# Design review: a minibinder for a DUF2442 domain protein

The starting design was an 83-residue helical minibinder, modelled against strands and a loop of a DUF2442 domain-containing protein from a Planctomycetaceae bacterium. All structures and changes in binding described here were predicted by computation, and none was measured.

Target sequence: MSTLTLANSPTAVEVRISDDTLTVTLADGRVVSVPISWYPRLSHALPQHRSIWEFIGRGHGIHWPELDEDISVENLLLGQPSGEGARSFSRWKQWYREKLIEQDAAANGGPAPPPGNSGVTAGTPSVS

Starting design: MTEEERKKLLKELFKEVRFIYRKFMRKGGIFSEEVQKDFNEALKKVLKKFGISVEEYAKLGLDKVPKSKEELKKLYEKLKKLQ

A model of the two together, with the target as the first chain:
């Protein structure tokens, strides 16, 4: 058996992510699927944030800007899950929570709508 | 380049260098021309994204291609502190 001659490091050309699976398509045609639970930040994240990704490291890595998470394509191929420790993950969860609060405040921009009145009897916009 | 553009450029470069540094560490910390190629391509991509020349970027003092583990680590730490 000769030494494997990978032309260089493997590169990714597409990423798909569901509630339970991360799937990466490589430039050489291989498709790799791993459980999303391998990456606690991806598992914890809102789906819309998981769907926003970009390539880094010349396609050898995948970055999620909303999560500040990097995944190595080589590590995916090697079957290496996240090596993030509990303390690091706890700090990230705190950061992500604050980020979500900040984003929600910016999106709503103004005062909260008036609270619903106790006298409201299901008369809201079901009528045309 | 405006201060806002500078901050965004440095954030993008930091993400690339952090990935390069982490990959380098995972591979046992053996410095090679692959690290330099990775950095050159990362810098080229970031400068193109922001429409900034190498000469204009060089004014930031962060344009040296790292030539050793120590230089790569220093670059990573400097970029990290600028965030």
């Amino acid at each position: 058996m000769s030494t494997l001659t990978l032309a260089n490091s493997p590169t990714a050309v597409e990423v798909r992510i569901s509630d339970d699976t991360l799937t990466v398509t490589l430039a050489d045609g291989r498709v790799v699927s791993v459980p999303i639970s391998w990456y606690p930040r991806l598992s914890h994240a809102l789906p819309q944030h998981r769907s926003i990704w970009e390539f880094i490291g010349r396609g050898h890595g995948i970055h999620w800007p909303e999560l500040d998470e990097d995944i190595s394509v080589e590590n995916l191929l090697l079957g290496q899950p996240s090596g993030e420790g509990a303390r690091s993950f706890s700090r990230w969860k705190q950061w992500y929570r604050e980020k979500l609060i900040e984003q929600d405040a910016a999106a709503n921009g103004g005062p909260a709508p008036p609270p619903g009145n106790s006298g409201v009897t299901a008369g809201t916009p079901s009528v045309s | 380049m405006t201060e806002e553009e500078r901050k965004k450029l440095l954030k993008e470069l930091f993400k690339e260098v952090r990935f390069i540094y982490r990959k380098f560490m995972r591979k046992g910390g053996i410095f090679s021309e692959e690290v330099q190629k990775d950095f050159n391509e990362a810098l080229k991509k970031v400068l193109k994204k922001f429409g900034i020349s190498v000469e204009e970027y060089a004014k930031l003092g962060l344009d040296k291609v790292p030539k050793s583990k120590e230089e790569l680590k220093k670059l990573y730490e400097k970029l990290k502190k600028l965030q």

Helix 1 of the binder supplied most of the interface. Its F19 lay against target I56, G57, H60, G61 and S72, while K15 rested on target H63. Binder E16 touched target I56 and hydrogen-bonded to the backbone of target G57. Binder R18, R22 and K27 formed salt bridges along the target's acidic stretch of D68, D70 and E74, whereas binder E12 sat near the like charge of target E54. On helix 2, K37, D38 and E41 gathered around target R58.

## 1. K45F

Binder K45, on helix 2, hydrogen-bonded to the backbone of target F55. With phenylalanine there, the variant ranked higher and became the template, the design on which further changes were made.

F45 lay against target R58, and the pose shifted. Binder E16 gained a salt bridge to target R58, R18 a hydrogen bond to target H63, and R22 a salt bridge to target D68. Binder E12 moved away from target E54, though some packing on target I56 and H63 was lost. The benefit may have come as much from this resettling as from the ring.

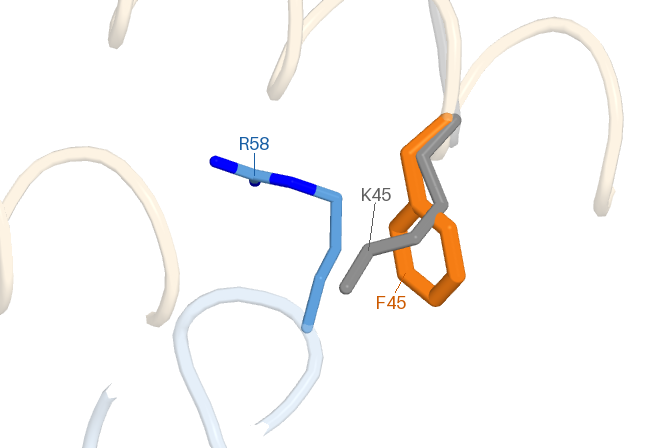
K45F beside target R58, with the old binder laid onto the new pose, the old side chain gray, the new one orange and the target blue. Each close-up shows one of several predicted models, with close polar atoms joined by dashes; some don't hold up in repeat predictions, and the text doesn't count them.

## 2. E41F

Binder E41 only grazed target R58. Predicted affinity decreased sharply when it became phenylalanine, and the change was dropped. No reliable pose emerged, so contacts could not explain the loss. The acid may have helped offset the positive charges of target R58 and binder K37.

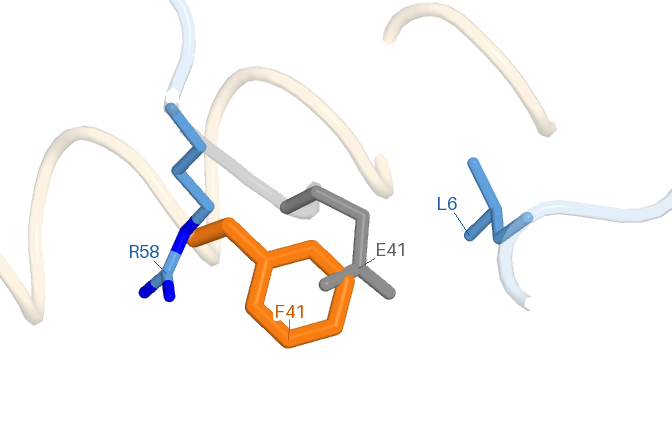
E41F with target L6 and R58.

## 3. E16F

Phenylalanine replaced binder E16, which hydrogen-bonded to the backbone of target G57 and paired with target R58. This variant ranked far below the template and could not be placed with confidence. A phenyl ring can make neither polar interaction, which probably contributed.

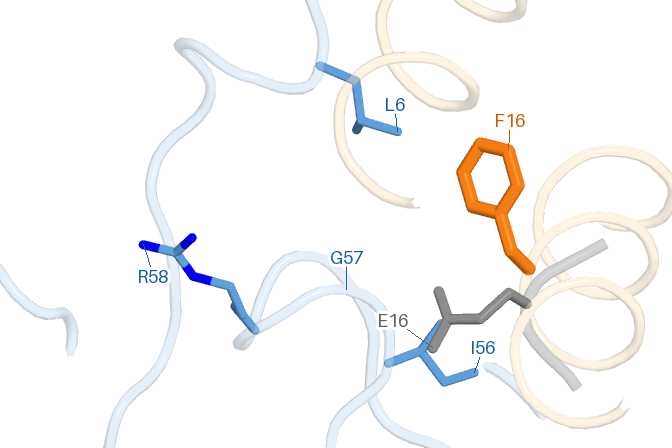
E16F with target L6, I56, G57 and R58.

## 4. R22Y and K27R

Binder R22 formed salt bridges with target D68 and D70, and K27 with target E74. When they became tyrosine and arginine, the modelled interface deteriorated, and neither change was kept.

In the shifted pose, R27 still paired with target E74, but Y22 lay against target G123 and binder F19 lost contact with target D70. Removing a positive charge from the acidic stretch was a plausible cause, although the changes were not separated.

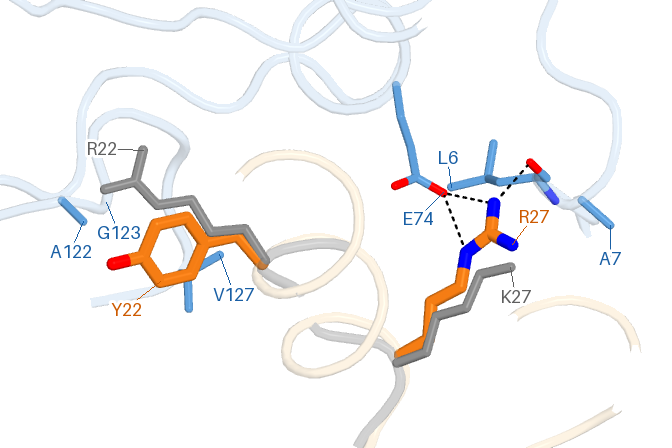
R22Y and K27R with target residues including E74 and G123, the old binder laid onto the new pose.

## 5. E16K

This change reversed the charge of binder E16, the partner of target G57 and R58. Predicted affinity fell steeply, leaving the template in place. The variant had no dependable pose, but repulsion between lysine and target R58 was a reasonable suspicion.

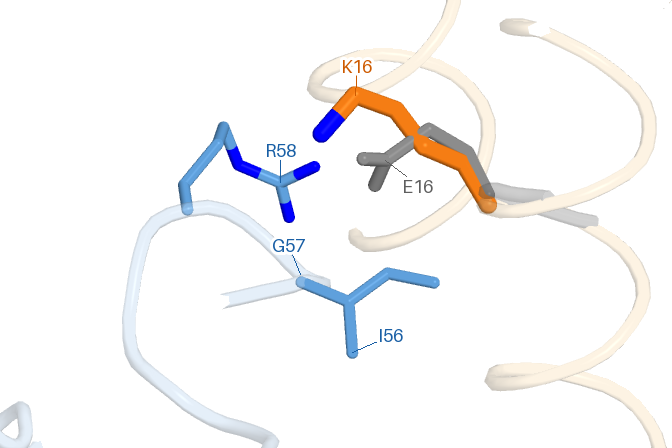
E16K laid onto the earlier design's pose, with target I56, G57 and R58.

## 6. K15R and K27R

Binder K15 and K27, then salt-bridged to target E54 and E74 respectively, both became arginine. The variant ranked lower and was set aside.

R15 kept its bridge and touched target I56, while R27 merely brushed target E74, N75, L78 and Q80. As the pose moved, binder K23 met target E74, and binder R22 hydrogen-bonded to the backbone of target D68 but approached the like charge of target R41. Conserving charge apparently did not conserve geometry, though either change could have been responsible.

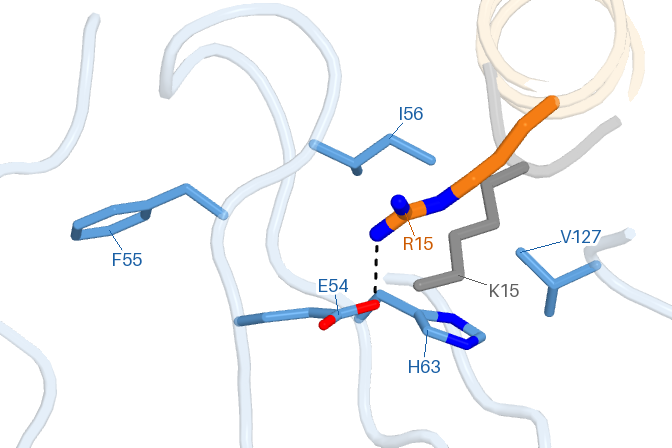
K15R with target residues including E54, I56 and H63.

## 7. E16D

Aspartate shortened binder E16 by one carbon, retaining the acid group that met target G57 and R58. The variant ranked much lower and was discarded. With no trustworthy pose to inspect, the likely reading was that this position needed glutamate's reach, and perhaps its greater preference for a helix.

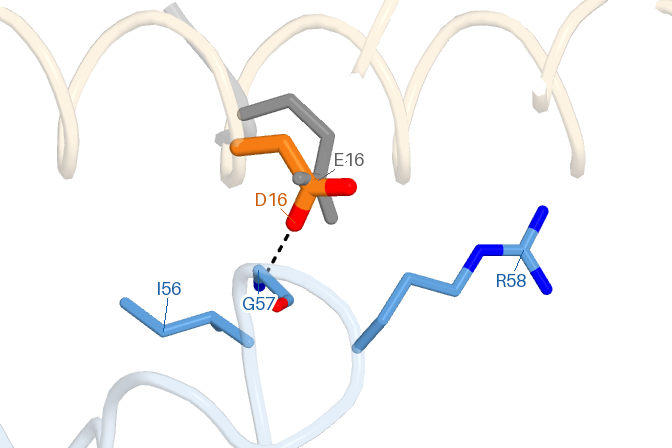
E16D with target I56, G57 and R58.

## 8. R18Y

Binder R18 hydrogen-bonded to target H63 and formed a salt bridge with target D68. With tyrosine in its place, the modelled interface deteriorated badly, so arginine stayed.

Y18 lay against target I56, H63 and D70 in an altered pose. Binder E16 gained packing on target G57, but K15 lost its bridge to target E54, and F19 left target D70 and S72. Aromatic packing seemed a poor substitute for a positive charge beside the target's aspartates.

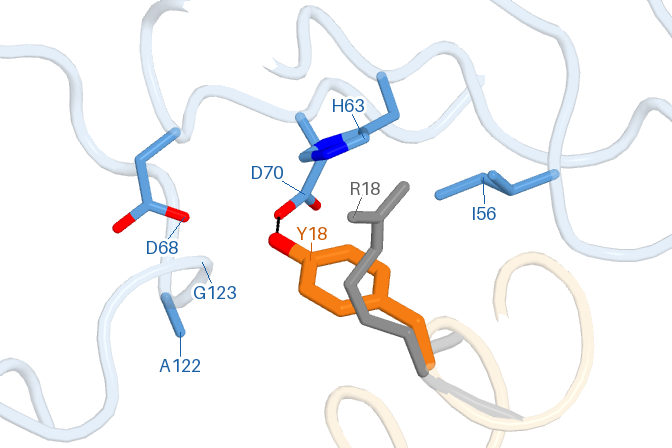
R18Y with target residues including I56, H63, D68 and D70, the old binder laid onto the new pose.

## 9. R26E and E34I

Binder R26 lightly touched target D70, S72 and N75, while binder E34 had no consistent target contact. Changing them to glutamate and isoleucine increased predicted affinity, and both entered the template.

The pose adjusted, with E26 hydrogen-bonding to target N75 and I34 resting on target T5. Each loosely engaged position had acquired a definite partner, which may explain the gain, but neither change could be credited alone.

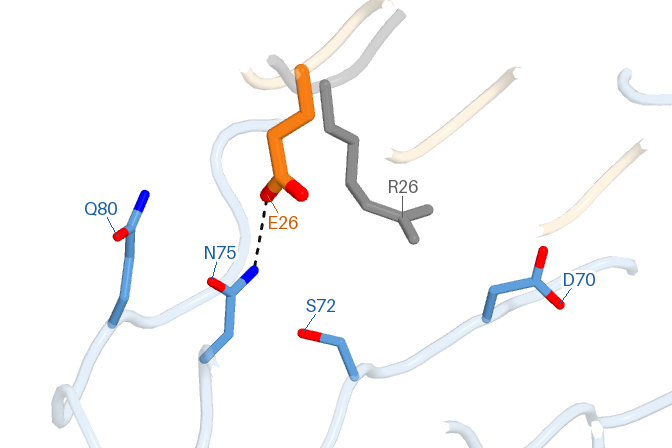
R26E with target D70, S72, N75 and Q80.

## 10. E16Q

Binder E16, still engaging the backbone of target G57 and the charge of target R58, became glutamine, a neutral residue of similar size. A large decrease in predicted affinity followed, and the template stood.

Q16 kept the backbone hydrogen bond and touched target I56 in a shifted pose, but the salt bridge was gone. This suggested that length and hydrogen bonding were insufficient without the negative charge.

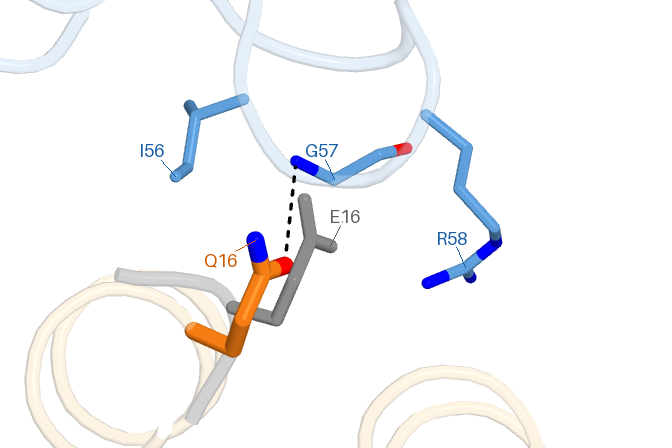
E16Q with target I56, G57 and R58.

## 11. I34V

Valine trimmed a carbon from binder I34, which rested on target T5. The ranking was essentially unchanged, and isoleucine was retained. V34 made the same contact, so the extra carbon appeared to add little.

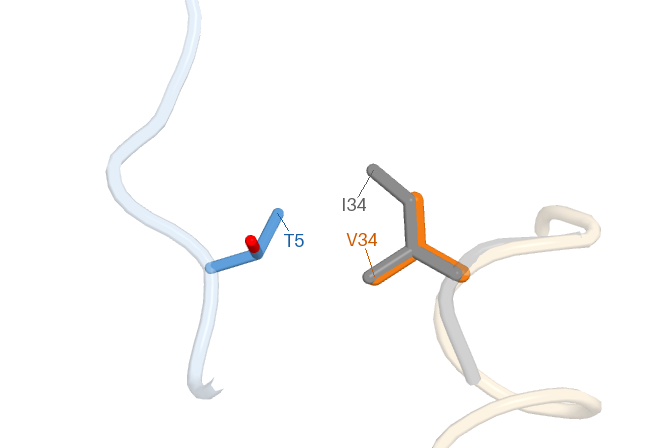
I34V with target T5.

## 12. E41F

Binder E41, still in glancing contact with target R58, became phenylalanine on the template that now held E26 and I34. The variant ranked far lower and was not carried forward. Again no convincing pose formed. The repeat implied that E41 mattered more than its slight contact suggested, or that a bulky ring did not fit there.

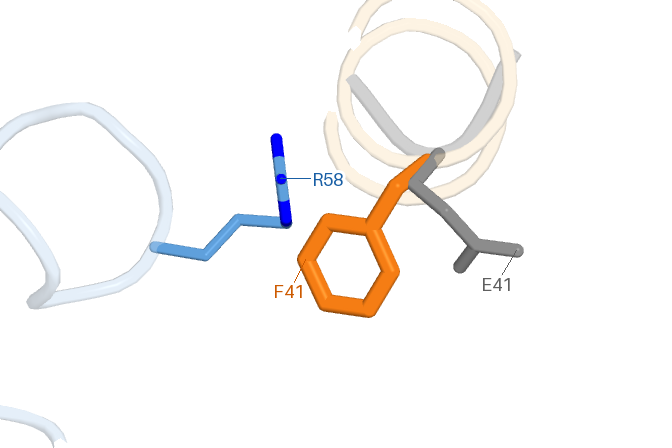
E41F laid onto the earlier design's pose, with target R58.

## 13. I20W and K23Y

Binder I20 had no lasting target contact, while K23 touched target S72 and paired with target E74. Introducing tryptophan and tyrosine left predicted affinity about level, and the template was unchanged.

W20 lay on target G57 and H60, and Y23 met target S72 and E74, hydrogen-bonding to the latter. The shifted pose brought binder D38 to target S9 and H60, and binder A42 to target G57. However, binder R18, E26 and K27 lost their polar links to target H63, N75 and E74, respectively. Gains and losses probably cancelled.

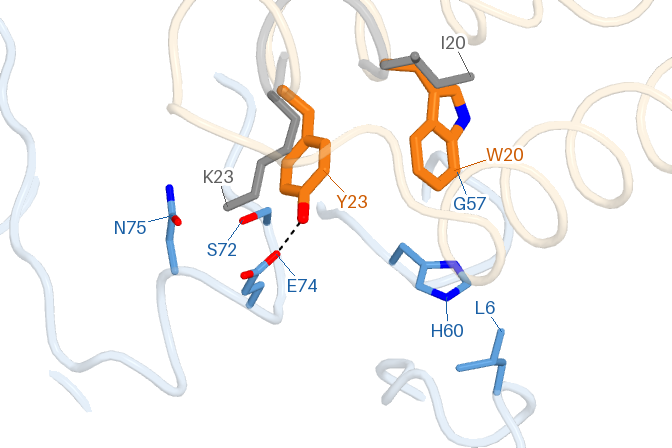
I20W and K23Y with target residues including G57, H60, S72 and E74.

## 14. K15R

Binder K15 lay against target E54 and formed a salt bridge with it. With arginine as the sole change, the modelled interface deteriorated, and the variant was dropped. R15 preserved the bridge but lost the packing as the pose shifted. Its broader charged end may have fitted this site less well.

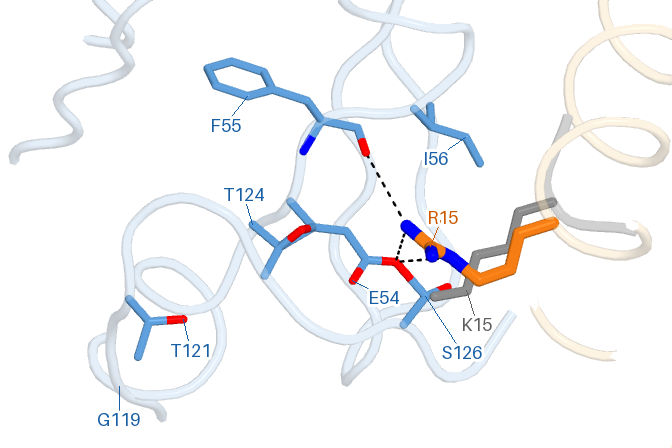
K15R with target residues including E54, F55 and I56.

## 15. K15I

Isoleucine replaced the same binder K15, whose side chain lay against and paired with target E54. This variant ranked higher and became the template.

I15 settled on target I56 and H63. In the new pose, binder E16 touched target I56 and R18 gained a bridge to target D70. Binder R18 lost its hydrogen bond to target H63, R22 its bridge to target D68, and F45 its contact with target R58, while E12 again neared target E54. A compact nonpolar side chain seemed to suit this strand surface better than either long cation, enough to outweigh those costs.

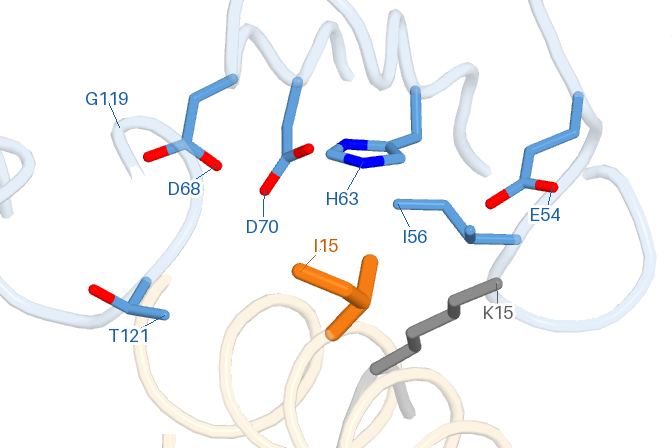
K15I with target residues including E54, I56, H63, D68 and D70.

## 16. E16A

Binder E16 now touched target I56 and hydrogen-bonded to the backbone of target G57. Cutting it to alanine greatly decreased predicted affinity, so glutamate remained. The variant had no well-defined pose. Alanine lacks both the reach and the acid group, which apparently mattered even without a salt bridge to target R58.

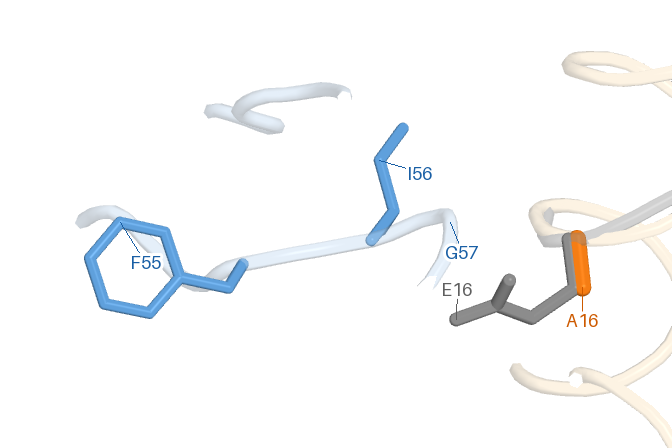
E16A laid onto the earlier design's pose, with target F55, I56 and G57.

## The final design and what the predictions favored

The best design was variant 15, carrying K15I, R26E, E34I and K45F. It ranked far above the starting design, and its interface was predicted with confidence.

Final design: MTEEERKKLLKELFIEVRFIYRKFMEKGGIFSEIVQKDFNEALKFVLKKFGISVEEYAKLGLDKVPKSKEELKKLYEKLKKLQ

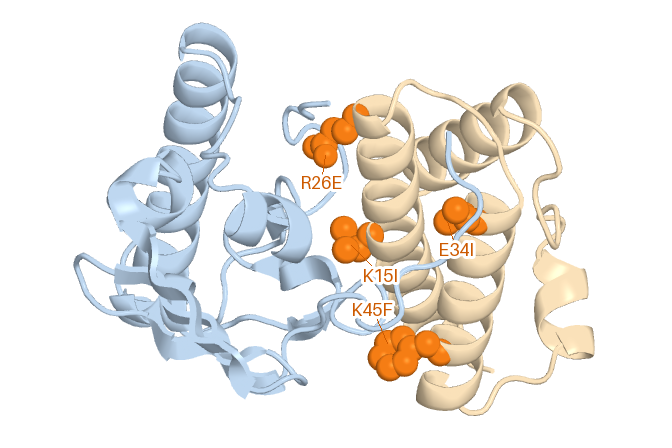
The whole final complex, with the target pale blue, the binder pale orange and side chains that differ from the start as orange spheres.

The predictions favored a helix that combined nonpolar packing with well-placed charges. Binder I15 covered target I56 and H63, and F19, which was never varied, spanned target I56, G57, H60, G61 and S72. Between them, position 16 called for glutamate at the backbone of target G57: aromatic, positive, shorter and neutral replacements all ranked far lower.

Along the target's acidic stretch, the favored design paired binder R18 with target D68 and D70, R22 with target D70, and K27 with target E74, while E26 hydrogen-bonded to target N75. On helix 2, the acids D38 and E41 faced target R58. Binder position 34 accepted isoleucine or valine, and neither I34 nor F45 was among the final contacts, so their lasting contribution was uncertain.

The predictions argued against any tested replacement of binder E16, and against tyrosine at 18, phenylalanine at 41 and arginine at 15. R22Y and K27R were disfavored only in combinations. Added aromatic contacts brought no predicted gain where salt bridges to the acidic stretch were lost in exchange.